User: Which surface of the target, an Xcc1710-like domain-containing protein, does this nanobody cover?

Target: MKISLDSDVNTVLIKACDDGQITVNGRVFTHSLMISPQGVRDNWEPTAVAELRVDDLAPALELNPQILLLGTGKTHCFPPAELMGAVLKQNVGLEVMTTDAACRTYNVLVSEGRSVVAALIIE

Starting nanobody: DVQLVESGGGLVQPGGSLRLSCAASGRTISDYAMGWFRQAPGKAREFVVAISWDGITKDAVSLEGRFTISRDNAKNTVYLQINSLRPEDTAVYYCASSRFFNPYGPPLDGAGDYWGQGTLVTVSS

Backbone model:
């Protein structure tokens, strides 16, 4: 099915985030994904923060955002120290929080015109 | 890391059809959204059509569905079928790729995208 657009608004927003589901505008995702104003990446494989590697964040880092939001799932969990250090070396602000909090924070930052990418783990 | 090379351009008559190819190397395109843009002389580059890694397509409304994208992951190649060619379709056509797909606005129009060198399509008037 083709989707034809009537406007040049490029905003990708999170409409809902609950119980292993994230709704982005009109689509529901049940797997981990990355979200940015430029689009979504729903073929993102990580399901736990502890297994996360820097290469897993490459698509987000290639966008060179000011802020990278890492949603860690239902509970807050710090990623490996090596990953945090690698992200900071690229002058990207890393904010780690639960996935639910990251969804809300993403929308606020986008509404403020901030350069943000969200990497959202769904367990 | 992704390198894109377009081919298949040339001189065609109005009402005709043309198929462009975009061969990718460096990385497999199965993990990428792919798209086509064009730029007429002296004009801004404009979006034509794109396809996600899972086959969802999106085209520019102003082009009235005359442009169809397809992908062949086994050949690491993306195609653009152009039908009912008009003189205003004369442009350099570019292939582009991205790790993100925007279903709500022009895709492949941001940081981190990879672009080919382009192939010229000329439609005789």
């Amino acid at each position: 099915m083709k989707i034809s657009l009537d406007s040049d608004v490029n905003t990708v927003l999170i409409k809902a985030c609950d119980d292993g589901q994230i709704t982005v505008n009109g689509r529901v995702f049940t797997h981990s994904l990355m979200i940015s104003p430029q689009g979504v990446r729903d073929n993102w494989e990580p399901t736990a923060v502890a297994e996360l590697r820097v290469d897993d964040l490459a698509p987000a880092l290639e966008l060179n955002p000011q802020i990278l939001l890492l949603g860690t799932g239902k509970t807050h969990c710090f990623p490996p120290a090596e990953l945090m250090g690698a992200v900071l070396k690229q002058n990207v602000g890393l904010e780690v929080m639960t996935t639910d909090a990251a969804c809300r924070t993403y929308n606020v930052l986008v509404s403020e015109g901030r350069s943000v990418v969200a990497a959202l783990i769904i367990e | 890391d992704v390198q894109l090379v377009e081919s298949g351009g040339g001189l065609v008559q109005p009402g005709g059809s043309l198929r462009l190819s975009c061969a990718a190397s460096g990385r497999t395109i199965s993990d990428y959204a792919m798209g086509w843009f064009r730029q007429a002389p002296g004009k801004a580059r404009e979006f034509v059509v794109a396809i996600s890694w899972d086959g969802i397509t999106k085209d520019a409304v102003s082009l009235e569905g005359r442009f169809t994208i397809s992908r062949d992951n086994a050949k690491n190649t993306v195609y653009l079928q152009i039908n009912s060619l008009r003189p205003e379709d004369t442009a350099v056509y570019y292939c582009a790729s991205s790790r993100f797909f925007n279903p709500y606005g022009p895709p492949l129009d941001g940081a981190g995208d990879y672009w080919g060198q382009g192939t010229l399509v000329t439609v005789s008037s």

Reply: It covers the target's strand at G39, V40 and R41, nearby loops, and a helix bearing P59, E62 and L63. Numbering runs sequentially along each chain and follows no antibody scheme. All structures and effects on binding described here are computed predictions, not laboratory measurements.

User: What does F100A do in the binder's CDR3?

Reply: Predicted affinity falls sharply. The phenylalanine lies between the target's strands and helix, against M34, S36, G39, V40, R41, P59 and L63. With alanine, no reliable binding pose emerges, probably because a methyl group cannot fill that largely nonpolar space.

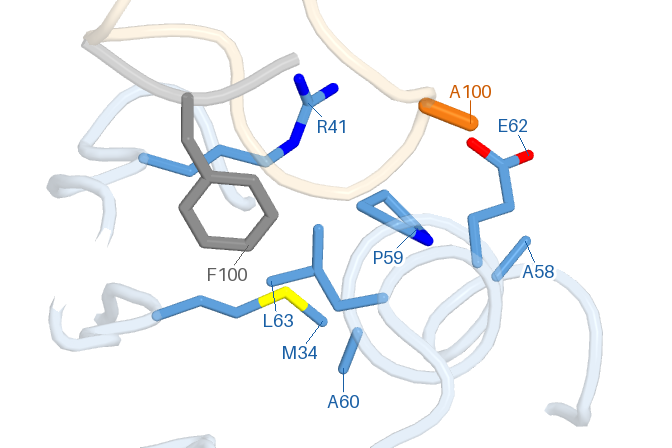
F100A laid onto the starting pose, with the old side chain gray, the new one orange, and target residues including M34, P59 and L63 blue. These views use one predicted model apiece and draw its polar contacts as dashes; the discussion ignores those that don't recur across predictions.

User: And N102L, further along that loop?

Reply: It is predicted to destabilize the complex greatly. The asparagine hydrogen-bonds to the backbone of target N10, which a leucine side chain cannot do. The binder's placement becomes uncertain, so that lost bond is only a possible cause.

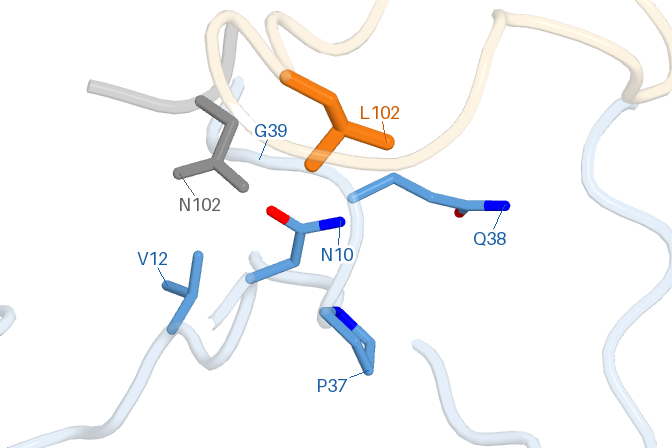
N102L overlaid on the starting pose near target N10, Q38 and G39.

User: How does T57I/F101E fare?

Reply: Predicted affinity falls steeply. Binder T57 has no lasting target contact, while binder F101 pairs backbone to backbone with target V40. The edited design has no dependable pose. A charge beside that pairing may be costly, but neither edit is isolated.

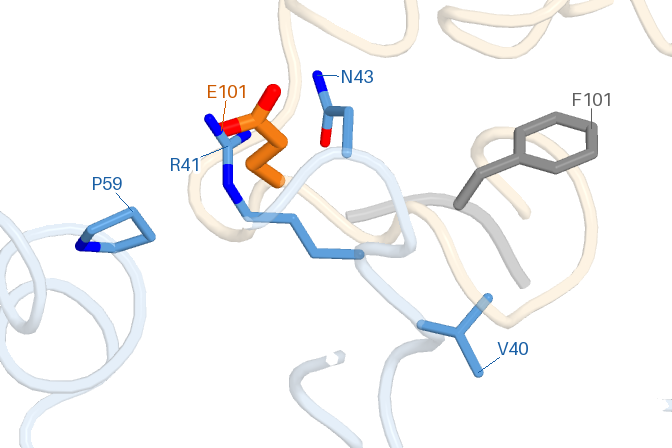
F101E placed on the starting pose beside target V40, R41 and N43.

User: What about W53L/F100L?

Reply: This pair is predicted to destabilize the complex severely. Binder W53, in CDR2, rests against target V40, R41 and N43 and hydrogen-bonds to D42, while binder F100 sits between strands and helix. With two leucines the pose is unresolved. They may be too small to replace the rings, though their separate effects are unknown.

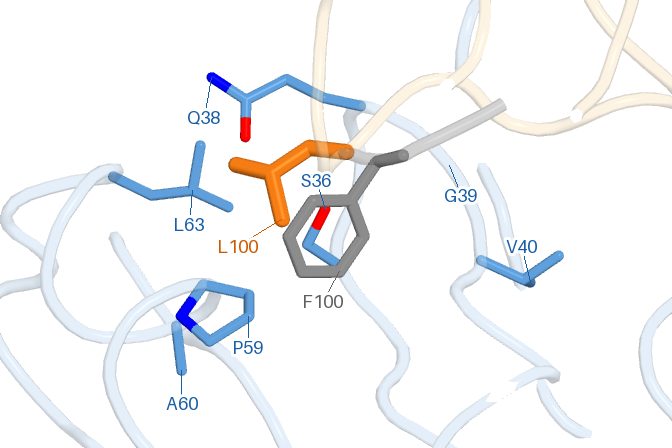
F100L superimposed on the starting pose among target S36, V40, P59 and L63.

User: What happens with R99P in CDR3?

Reply: Predicted affinity rises, making this the best design so far. The arginine forms a salt bridge with target E62 but sits near the positive target R41. Proline gives up the bridge while keeping the backbone hydrogen bond to R41 and the contacts with target P59 and E62. Binder F100 also reaches target I35 and A60. Less repulsion and a stiffer loop are both plausible explanations.

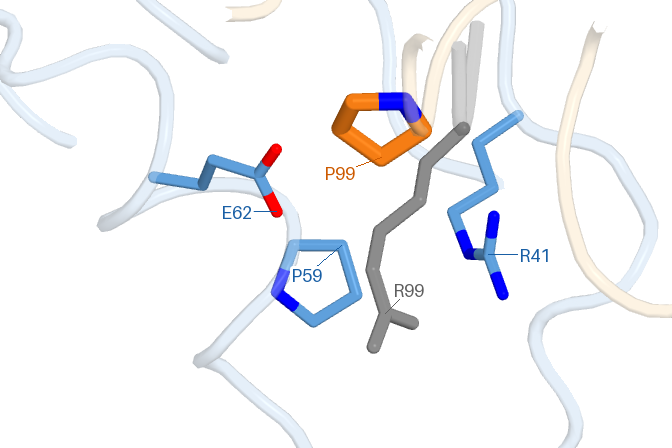
R99P beside target R41, P59 and E62.

User: With R99P carried forward, what does D113G do?

Reply: It is predicted to stabilize the complex, and it joins the best design so far. The aspartate only grazes target E62 and L63, and glycine just brushes E62. Removing a negative charge near that glutamate may help, as may glycine's backbone freedom.

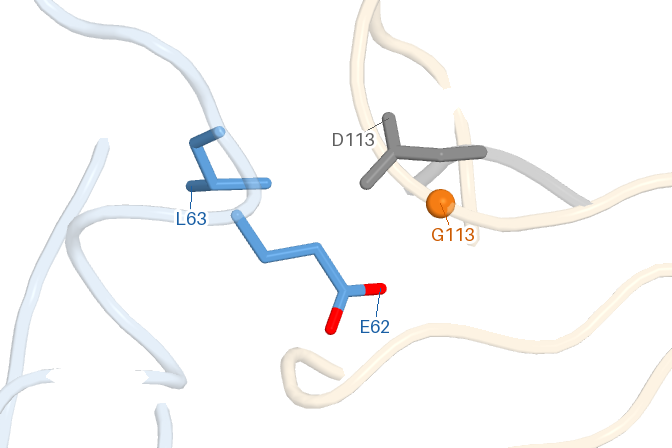
D113G near target E62 and L63.

User: How about R27K in the binder's CDR1?

Reply: Predicted affinity falls, so arginine stays. Lysine preserves the salt bridge to target E62, and binder Y32 gains packing and a hydrogen bond there. However, binder D31 loses its backbone hydrogen bond to target N43, and binder W53 and P99 lose packing against target V40 and R41, respectively. The shorter side chain may draw the binder toward the helix at the strand's expense.

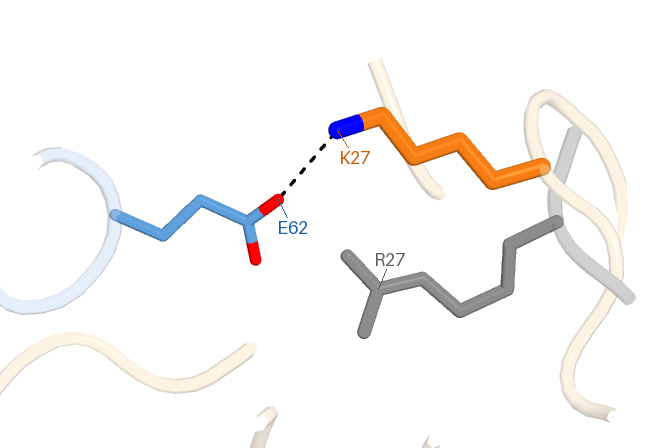
R27K with target E62.

User: What if P99R restores the original arginine?

Reply: Predicted affinity falls a long way. The salt bridge with target E62 returns, but so does the like charge beside target R41. Binder D31 loses its backbone bond to target N43, and binder W53 and F100 slip off target V40 and I35, respectively. The bridge apparently cannot make up for these costs.

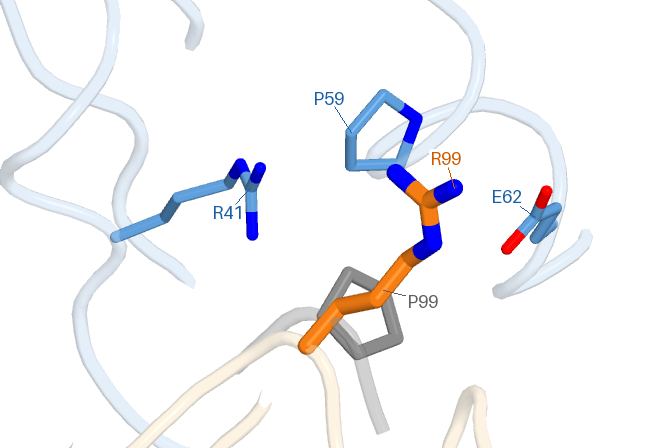
P99R alongside target R41, P59 and E62.

User: What does Y32D do in CDR1?

Reply: It is predicted to destabilize the complex strongly. Both side chains merely skim target R41, so direct contacts explain little. Elsewhere, binder W53 loses packing against target V40 and R41, and binder P99 against R41. The tyrosine may support the neighbouring loops in a way a small acid cannot.

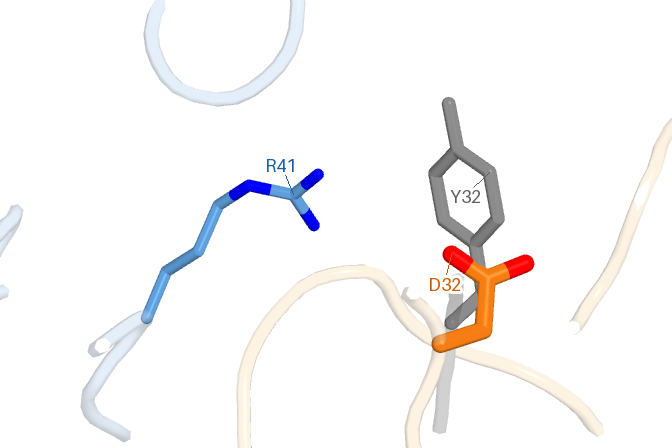
Y32D next to target R41.

User: And A111H in CDR3?

Reply: Predicted affinity is essentially unchanged, and the edit is not kept. Alanine lightly touches target Q38 and histidine lightly touches target L63, while binder D109 gains contact with Q38. This position seems peripheral, with room for either side chain.

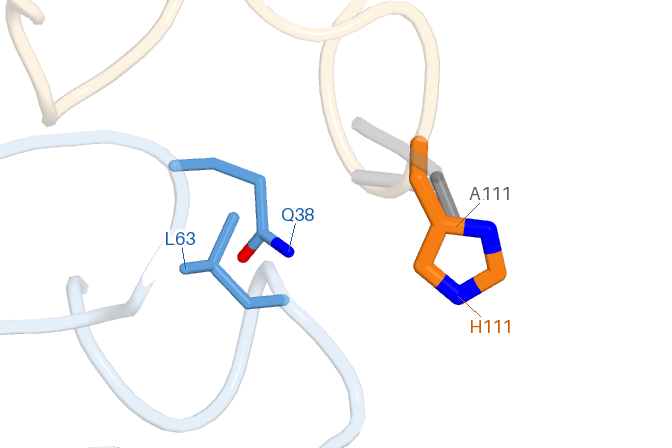
A111H with target Q38 and L63.

User: What comes of Y104F/G110D?

Reply: Together they are predicted to stabilize the complex, and both enter the best design so far. The tyrosine contacts target N10 and N25 and hydrogen-bonds to the V24 backbone. Phenylalanine instead nestles against target V12, V24, N25 and R27, where the valines may suit a ring without a hydroxyl. Binder position 110 goes from brushing target Q38 to having no persistent contact. Binder D109 gains packing against Q38, and binder N102 loses its bond to target N10. The ring's new contacts are suggestive, but neither edit can be credited alone.

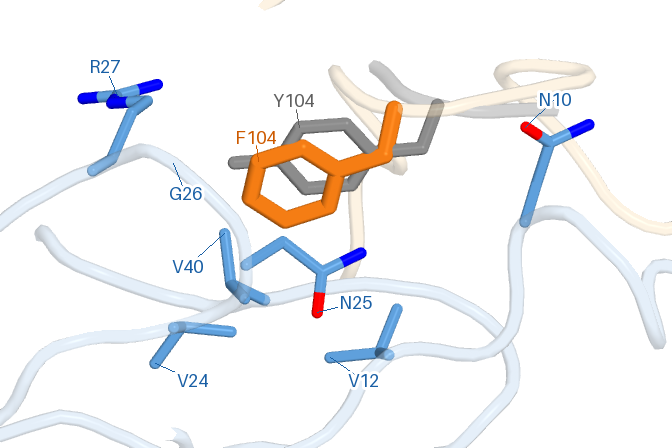
Y104F among target N10, V12, V24, N25 and R27.

User: On that background, what does W53T do?

Reply: Predicted affinity falls. Tryptophan covers target V40, R41 and N43 and hydrogen-bonds to D42, whereas threonine scarcely reaches D42 and N43. Binder D31 also loses its backbone bond to target N43, and binder N102 its contact with target Q38. This patch seems to need a broad side chain.

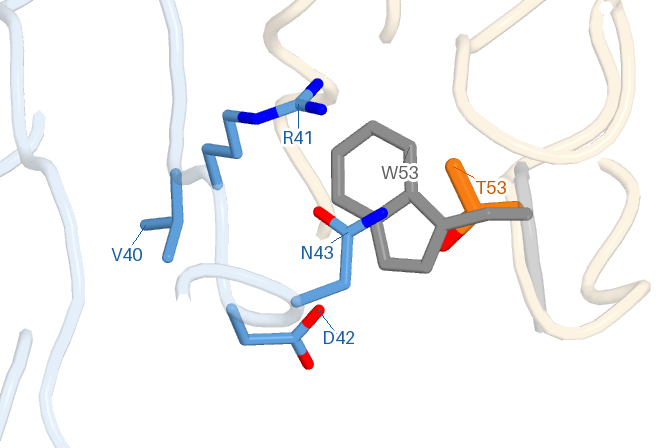
W53T facing target V40, R41, D42 and N43.

User: How does F101L/N102L compare?

Reply: A large fall in affinity is predicted. Binder L101 keeps the backbone pairing with target V40 and adds packing there, as does binder F104. But binder N102 lies against target Q38 and G39, and its replacement finds no stable contact. Binder D31 loses its backbone bond to target N43 and binder P99 its packing against target R41, although binder D54 moves away from the like-charged target D42. Given its earlier effect alone, N102L is the likelier cause.

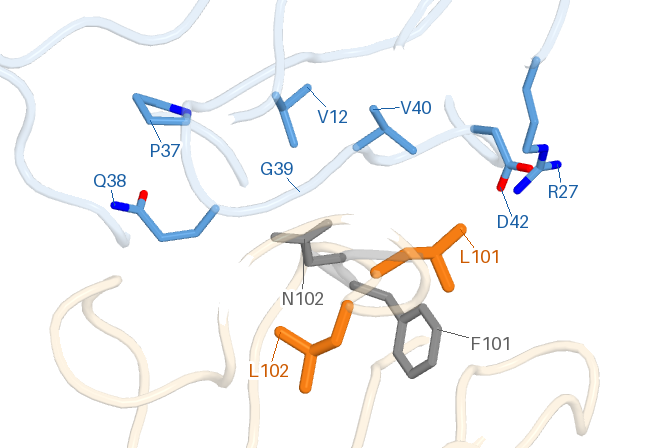
F101L/N102L near target Q38, G39 and V40.

User: What about P99L/L108Y?

Reply: These edits are predicted to destabilize the complex greatly. Binder P99 lies against target R41, P59 and E62, with a backbone hydrogen bond to R41, while binder L108 makes no regular contact. The new design yields no trustworthy pose. Losing proline's constraint may reshape CDR3, but the added tyrosine could also contribute.

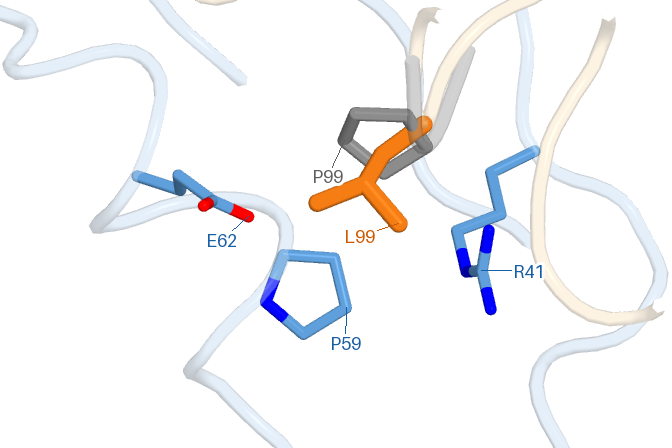
P99L laid onto the earlier design's pose beside target R41, P59 and E62.

User: And D31Q in CDR1?

Reply: Predicted affinity holds about level, so aspartate stays. Both residues make backbone hydrogen bonds to target R41 and N43. Glutamine adds another bond to N43, while binder N102 and D109 lose contact with target Q38, and these changes may offset each other.

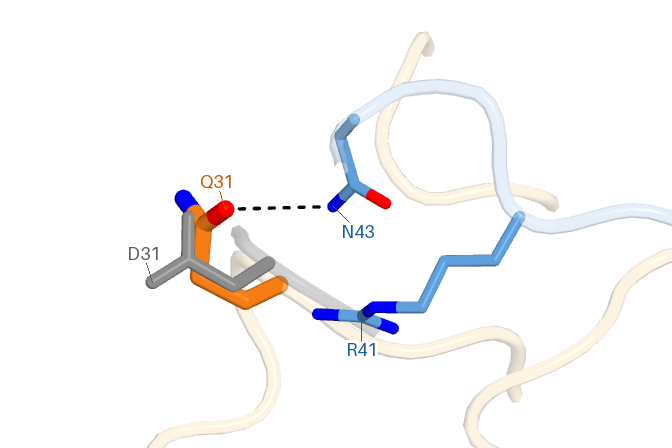
D31Q beside target R41 and N43.

User: Which design is best overall?

Reply: It carries R99P/Y104F/G110D/D113G, all in CDR3. Its predicted affinity is far above that of the start, and its interface is modelled with confidence.

Final nanobody: DVQLVESGGGLVQPGGSLRLSCAASGRTISDYAMGWFRQAPGKAREFVVAISWDGITKDAVSLEGRFTISRDNAKNTVYLQINSLRPEDTAVYYCASSPFFNPFGPPLDDAGGYWGQGTLVTVSS

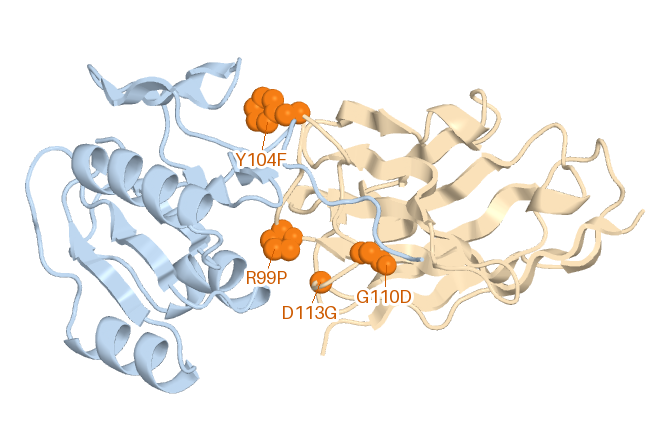
The whole final complex, with the target pale blue, the binder pale orange, and side chains that differ from the start as orange spheres.

User: What does this target want from a binder?

Reply: The predictions favor large aromatic side chains around a backbone pairing between binder F101 and target V40. Binder F100 fills the space between strands and helix, and binder W53 covers the target from V40 to N43. Binder F104, favored together with D110, lies against target V12 and V24.

Near target R41 and E62, they favor arginine at binder position 27, proline at 99 and glycine over aspartate at 113. They also favor keeping binder Y32 and N102, despite their modest contacts. Binder positions 31 and 111 tolerate glutamine and histidine, respectively, without predicted gain.

The predictions argue against shrinking the binder's rings at 32, 53 or 100, putting leucine at 102, or placing arginine at 99 beside target R41. Glutamate at binder position 101 and leucine at 99 are also suspect, though each appears only alongside another edit.